Side chain choices in a minibinder for an archaeal thioredoxin-like protein

An arginine sits on an exposed strand of the target, a thioredoxin-like fold domain-containing protein from Archaea, where it offers a partner both a charged side chain and a backbone open to hydrogen bonding. Nearby loops and a helix bearing acidic residues complete the site, and the binder is a helical minibinder of 74 residues. All structures and effects described here are predictions from a structural model, plausible but untested by experiment.

Target sequence: MKISVEVFVSQPSCSGGRMLKKRIKKIEEKYGDKIEIETHEGTDEKTKEYGIDVSPAIVIDKDIRILGLAPSMETLENALKEAGL

Starting binder: QRLARQAARYARRALRLLTAANRVGGNVPRLVELGKRLDRVDQEWADGVDPRLVAEARRVADDLRQLLRELRAA

The two are predicted to dock like this:
Amino acid sequence: MKISVEVFVSQPSCSGGRMLKKRIKKIEEKYGDKIEIETHEGTDEKTKEYGIDVSPAIVIDKDIRILGLAPSMETLENALKEAGL
Amino acid sequence: QRLARQAARYARRALRLLTAANRVGGNVPRLVELGKRLDRVDQEWADGVDPRLVAEARRVADDLRQLLRELRAA
């Protein structure tokens, strides 16, 4: 079963959003078949569903939420581990 | 290593508390600040775990617990 990784960035992206996307690409390279990545640019239905009003943001496994920063690789990996990776 | 396990417990607790606080919402500047402190704890771990890092991880968890209480009361 794959762990859901949902990424939220503004459109156009600021530096934080670009950094988050870059780090998520590295995560995909390392864990590709164990995670499922979905990137949401601008305000969309999923952004509203989660009530996200700050960017960048990430939601892992429909649960873990980190808002307002592009987390380091260390924090991303710890969050994935917490989700069961 | 006992220090590493202690820091891991506080960091996991902080992550869960950050998630809970972000779900309630409010006081966005404080939420972002505490998320950055947790992120720094995780990064500094690579340089080695000492009592100061354990104490900071604990303080981040404690500050998030207090923030969550405040957000729920608002």

On the binder's first helix, T19, N22 and R23 lie along the target strand containing that arginine, R65, while L15 and R16 reach target E82. The second helix runs past target V54, G68 and L69, then hydrogen bonds through D39 and D42 to target S72, T75 and N78. Each trial edits the parent sequence, meaning the best binder so far, and is compared with it.

Trial 1. D47R, in the second helix, is predicted to improve binding. Neither the aspartate nor the arginine keeps a contact with the target, so direct interactions do not explain the gain. Reversing the charge may suit the acidic target helix at longer range. D47R enters the parent sequence.

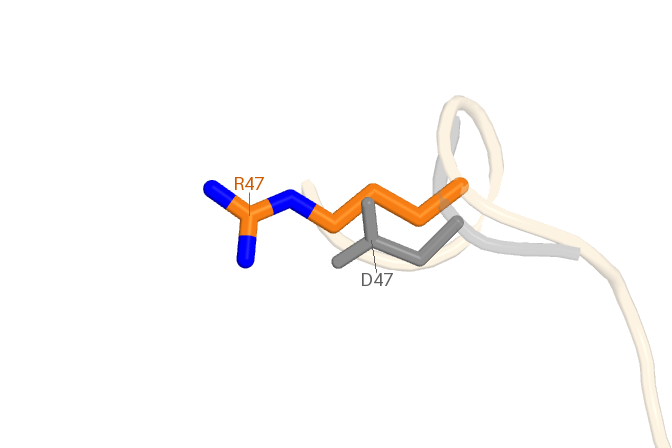
The D47R edit, with the old side chain in gray and the new one in orange; target residues, blue in close-ups, are too distant to appear here. Dashes in these pictures mark polar contacts in a single prediction; a bond that most other predictions lack is treated as absent in the text.

Trial 2. W45Q leaves computed binding about the same. The tryptophan, on the second helix, only grazes target N78, and the glutamine does likewise. The large aromatic ring therefore seems to contribute little at this edge of the interface. The edit is not kept.

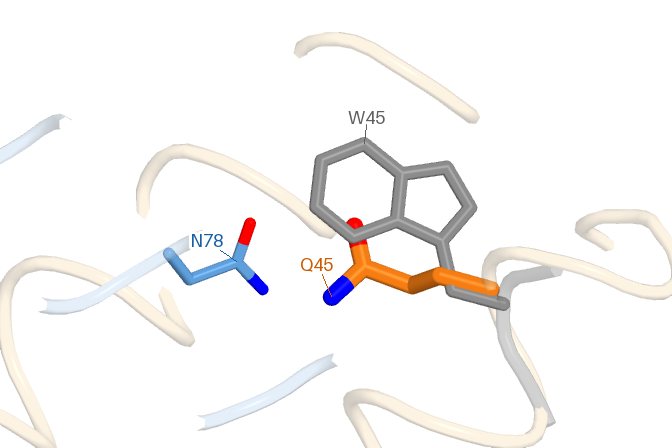
The W45Q edit beside target N78.

Trial 3. With L38K, the predicted effect is neutral. Both leucine and lysine at this second-helix position make only marginal contact with target T75, which may be why exchanging a hydrophobic side chain for a charged one matters so little. The parent sequence retains L38.

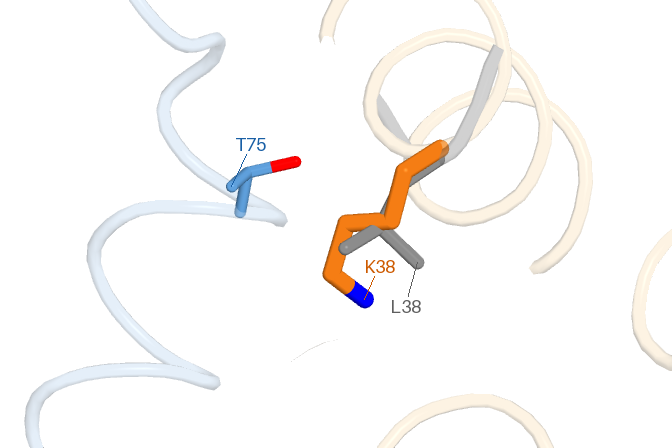
The L38K edit beside target T75.

Trial 4. R23D makes the modelled interaction much weaker. From the first helix, the arginine forms a salt bridge with target D63, hydrogen bonds to the backbone of target K62 and D63, and lies against target R65 despite their like charges. The aspartate holds none of these contacts, and binder K36 also loses touch with target L69. A short, negative side chain is probably repelled by target D63, besides lacking the reach of arginine. The edit is discarded.

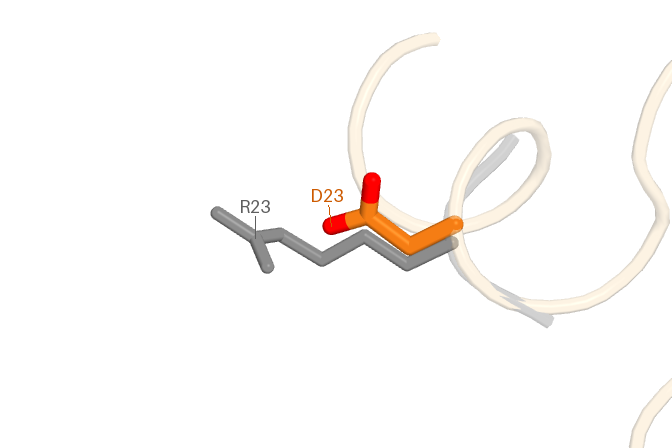
The R23D edit, with the old binder superimposed on the new pose and no target residue near enough to draw.

Trial 5. Computed binding goes up with W45R. Like the tryptophan, the arginine merely brushes target N78, so the contacts offer no explanation. Since glutamine here makes no difference, the benefit probably comes from adding arginine, perhaps through attraction to the acidic target helix, and not simply from removing the ring. W45R joins D47R in the parent sequence.

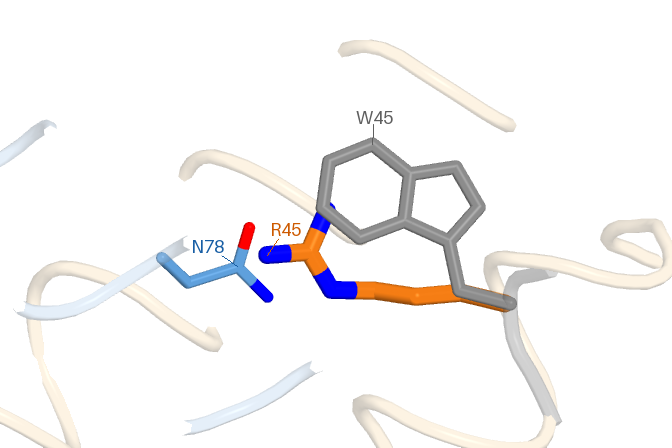
The W45R edit beside target N78.

Trial 6. D42N has no appreciable predicted effect. The asparagine, on the second helix, rests against target E74 and T75 and hydrogen bonds to target T75 and N78, just as the aspartate does. Elsewhere, binder R12 gains a salt bridge with target E82. The position appears to use a short polar group without needing its charge. D42 stays.

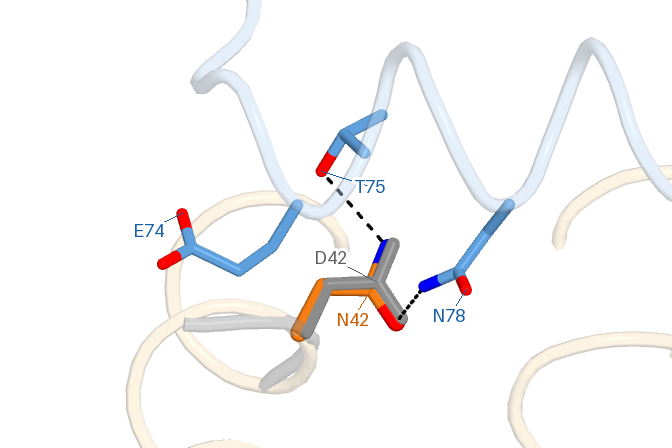
The D42N edit with target E74, T75 and N78.

Trial 7. The predicted effect of L31R is positive. The leucine, early in the second helix, has no lasting contact with the target, whereas the arginine forms a salt bridge with D53 in a target loop. Binder V28 and V32 also settle against target V54, and binder A46 meets target E74. The long, positive side chain plausibly ties down the loop and helps seat the whole helix. L31R is carried forward with D47R and W45R.

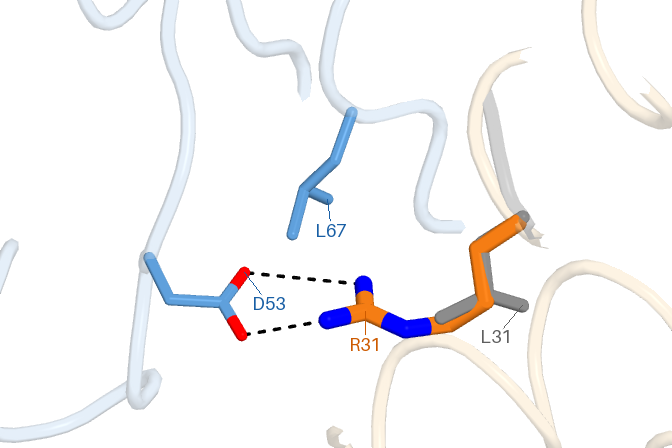
The L31R edit with target D53 and L67.

Trial 8. L15M leaves the modelled interaction essentially unchanged. The leucine, on the first helix, fits between target I64 and I66 on the strand and target A79 and E82 on the helix. Methionine keeps I64 and A79, trades the other two for target N78, and comes with a salt bridge from binder R12 to target E82. A flexible hydrophobic side chain of similar size seems an adequate substitute, but the parent sequence keeps L15.

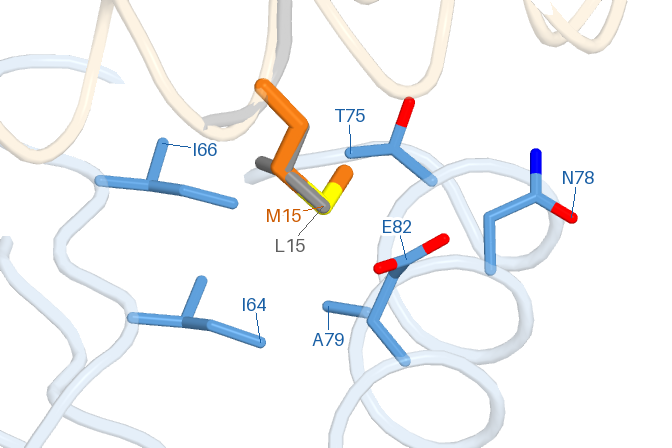
The L15M edit among target I64, I66, T75, N78, A79 and E82.

Trial 9. D42N, now made in the parent sequence containing R31, again leaves computed binding level. The contacts with target E74 and T75 and the hydrogen bonds to target T75 and N78 persist, and binder R12 again pairs with target E82. This supports the inference that an amide serves as well as a carboxylate here. The edit is not adopted.

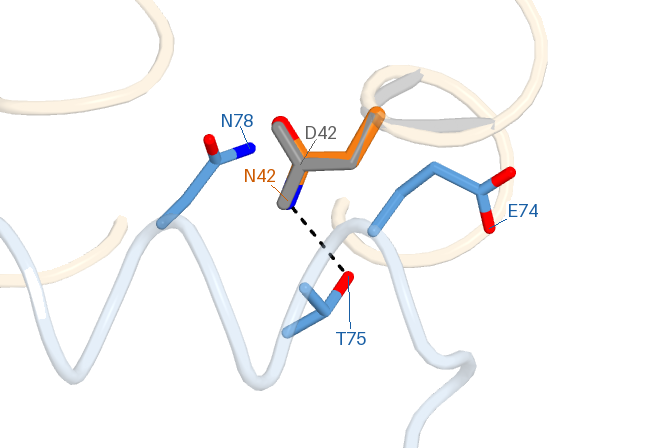
The D42N edit shown with target E74, T75 and N78.

Trial 10. L15Y is predicted to impair binding. Tyrosine gives up the leucine's contacts with target I64, I66, A79 and E82, and instead lies against target T75 and hydrogen bonds to it. The salt bridge from binder R23 to target D63 is lost, as is the contact of binder A46 with target E74. New contacts, from binder R12 to target E82 and from binder T19 to target R65, do not compensate. Given that methionine is tolerated, the rigid ring with its polar tip probably fits poorly between strand and helix. L15 remains.

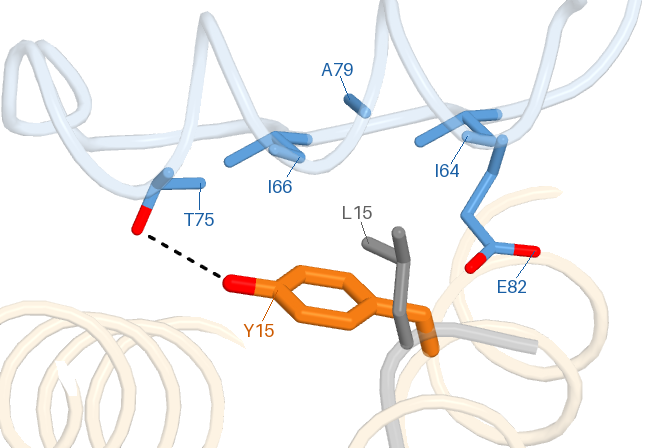
The L15Y edit among target I64, I66, T75, A79 and E82.

Trial 11. Computed binding holds steady with K36Q. Glutamine leans on target L69 from the second helix as lysine does, although binder A46 slips away from target E74. The positive charge thus appears dispensable when another long, polar side chain takes its place. The parent sequence keeps K36.

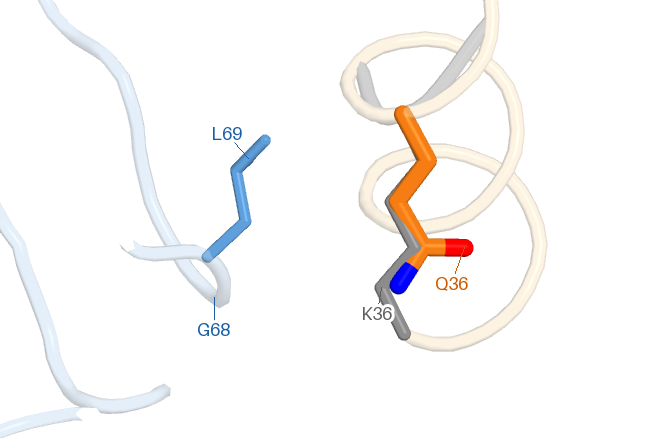
The K36Q edit with target G68 and L69.

Trial 12. Q43A is predicted neither to improve nor to impair binding. The glutamine, on the second helix, sits against target S72, while alanine only skims target S72 and E74. Removing most of the side chain has so little effect that this contact is probably minor. The edit is set aside.

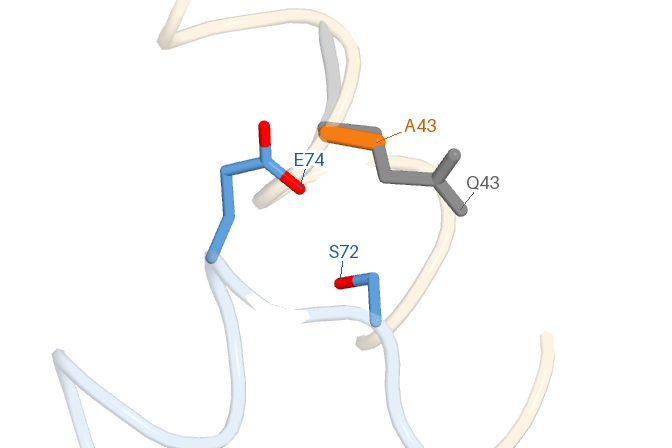
The Q43A edit with target S72 and E74.

Trial 13. The predicted effect of K36W is strongly negative. The lysine lies against target L69, but the tryptophan variant cannot be placed reliably on the target, so it has no new contacts to interpret. A bulky, nonpolar ring may be hard to accommodate beside this target loop. The edit is rejected.

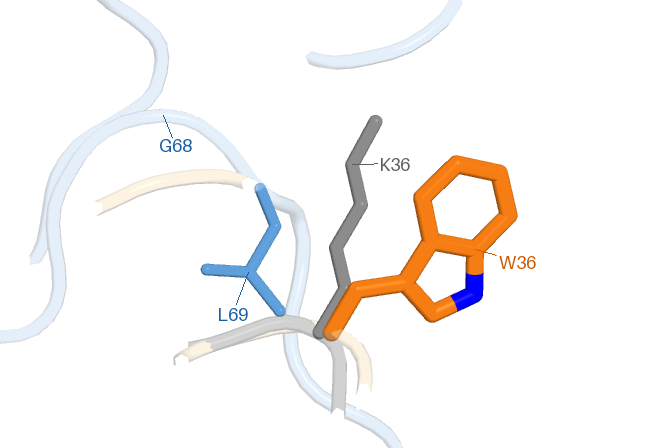
The K36W variant overlaid on the earlier design's pose, with target G68 and L69.

Trial 14. With Q43V, the modelled interaction is about as strong as before. Valine replaces the glutamine's contact with target S72 by glancing approaches to target S72 and E74. Binder R12 gains its salt bridge with target E82, while binder A46 loses target E74. Together with the alanine result, this suggests a tolerant position. Q43 stays.

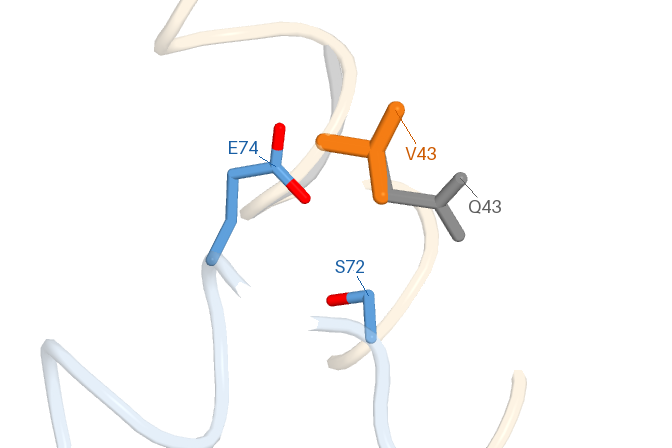
The Q43V edit with target S72 and E74.

Trial 15. T19S makes little difference to computed binding. On the first helix, both threonine and serine touch target I64 and hydrogen bond to the backbone of target R65. Their shared hydroxyl presumably does the useful work, with little help from the threonine's methyl group. The parent sequence is unchanged.

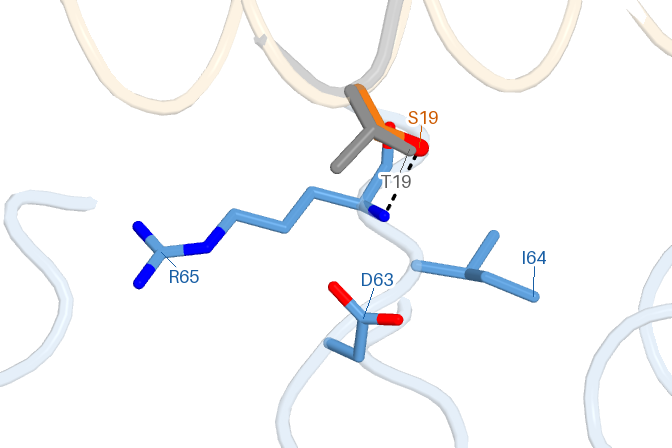
The T19S edit with target D63, I64 and R65.

Trial 16. Computed binding goes down sharply with K36L. The binder adopts a different pose, in which the leucine meets target I66 and T75 in place of the lysine's partner, target L69. Because leucine fares badly as well as tryptophan, while glutamine is tolerated, bulk alone is an unlikely cause. The original pose seems to favor a flexible side chain with a polar end here. K36 is retained.

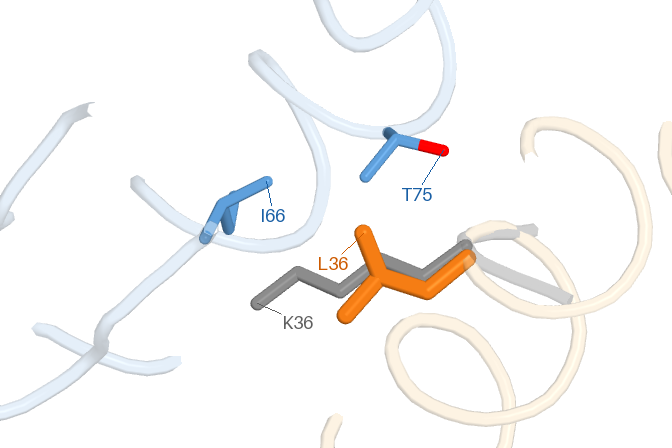
The K36L edit with target I66 and T75, the old binder superimposed on the new pose.

Trial 17. R23Q has a neutral predicted effect. Glutamine stays against target R65, losing both the arginine's salt bridge with target D63 and its like-charge approach to R65, and these changes may offset each other. The large penalty for R23D is therefore unlikely to reflect the lost salt bridge alone, and more probably arises from the aspartate's negative charge or short reach. R23 stays.

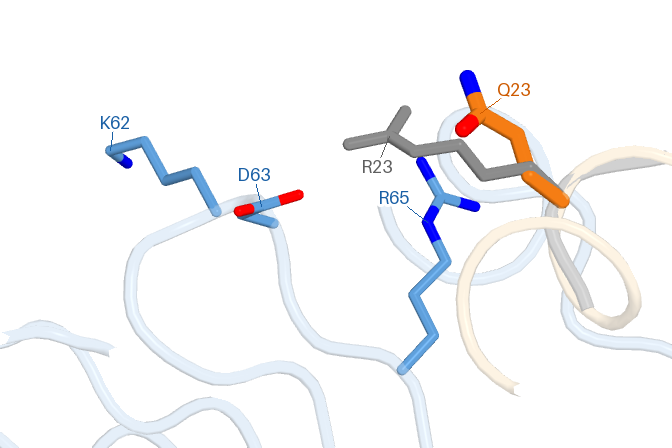
The R23Q edit with target K62, D63 and R65.

Trial 18. The modelled interaction gets weaker with N22L. The asparagine, on the first helix, hydrogen bonds to the backbone of target R65 and touches target L67. Leucine spreads over target R65, I66 and L67 but cannot make that bond, and binder V32 loses contact with target V54. Added nonpolar contact apparently does not repay the loss of a polar partner for the strand's backbone. The edit is dropped.

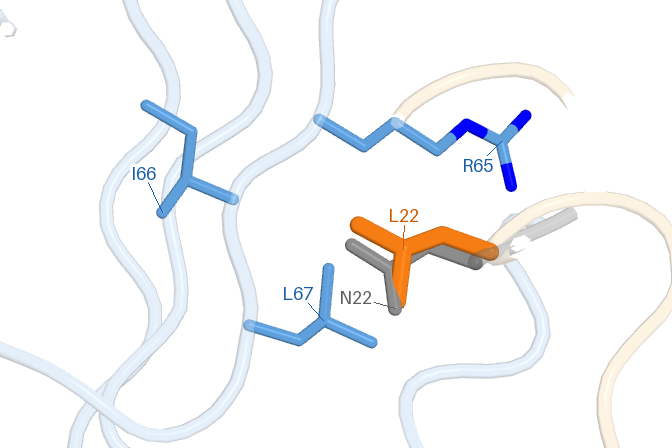
The N22L edit with target R65, I66 and L67.

The best design of the series is L31R/W45R/D47R, the parent sequence since trial 7. Its predicted binding is far better than that of the starting binder, and its interface is modelled with confidence.

Final binder: QRLARQAARYARRALRLLTAANRVGGNVPRRVELGKRLDRVDQERARGVDPRLVAEARRVADDLRQLLRELRAA

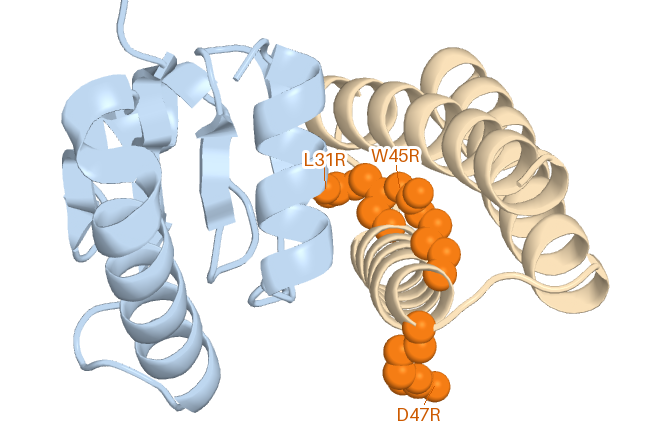
The whole final complex, with the target in pale blue, the binder in pale orange and the side chains of L31R/W45R/D47R as orange spheres.

Along the target strand, the predictions favor a medium-sized hydrophobic residue, leucine or methionine, at binder position 15 against target I64 and A79. They also favor hydrogen bonding partners for the backbone of target R65: asparagine at binder position 22, and threonine or serine at 19. Binder position 23 suits a long polar side chain, either arginine or glutamine.

On the binder's second helix, the predictions favor arginine at 31 to pair with target D53, and lysine or glutamine at 36 beside target L69. Arginines at 45 and 47 help without forming clear contacts, although added positive charge is not a benefit everywhere, as L38K shows. Binder position 42 accepts aspartate or asparagine for its hydrogen bonds to target T75 and N78, and position 43 tolerates smaller side chains. Binder D39 appears central through its hydrogen bonds to target S72 and T75, but no trial tests it. The binder substitutions to avoid, on these predictions, are tyrosine at 15, leucine at 22 and, above all, aspartate at 23 and hydrophobic residues such as leucine or tryptophan at 36.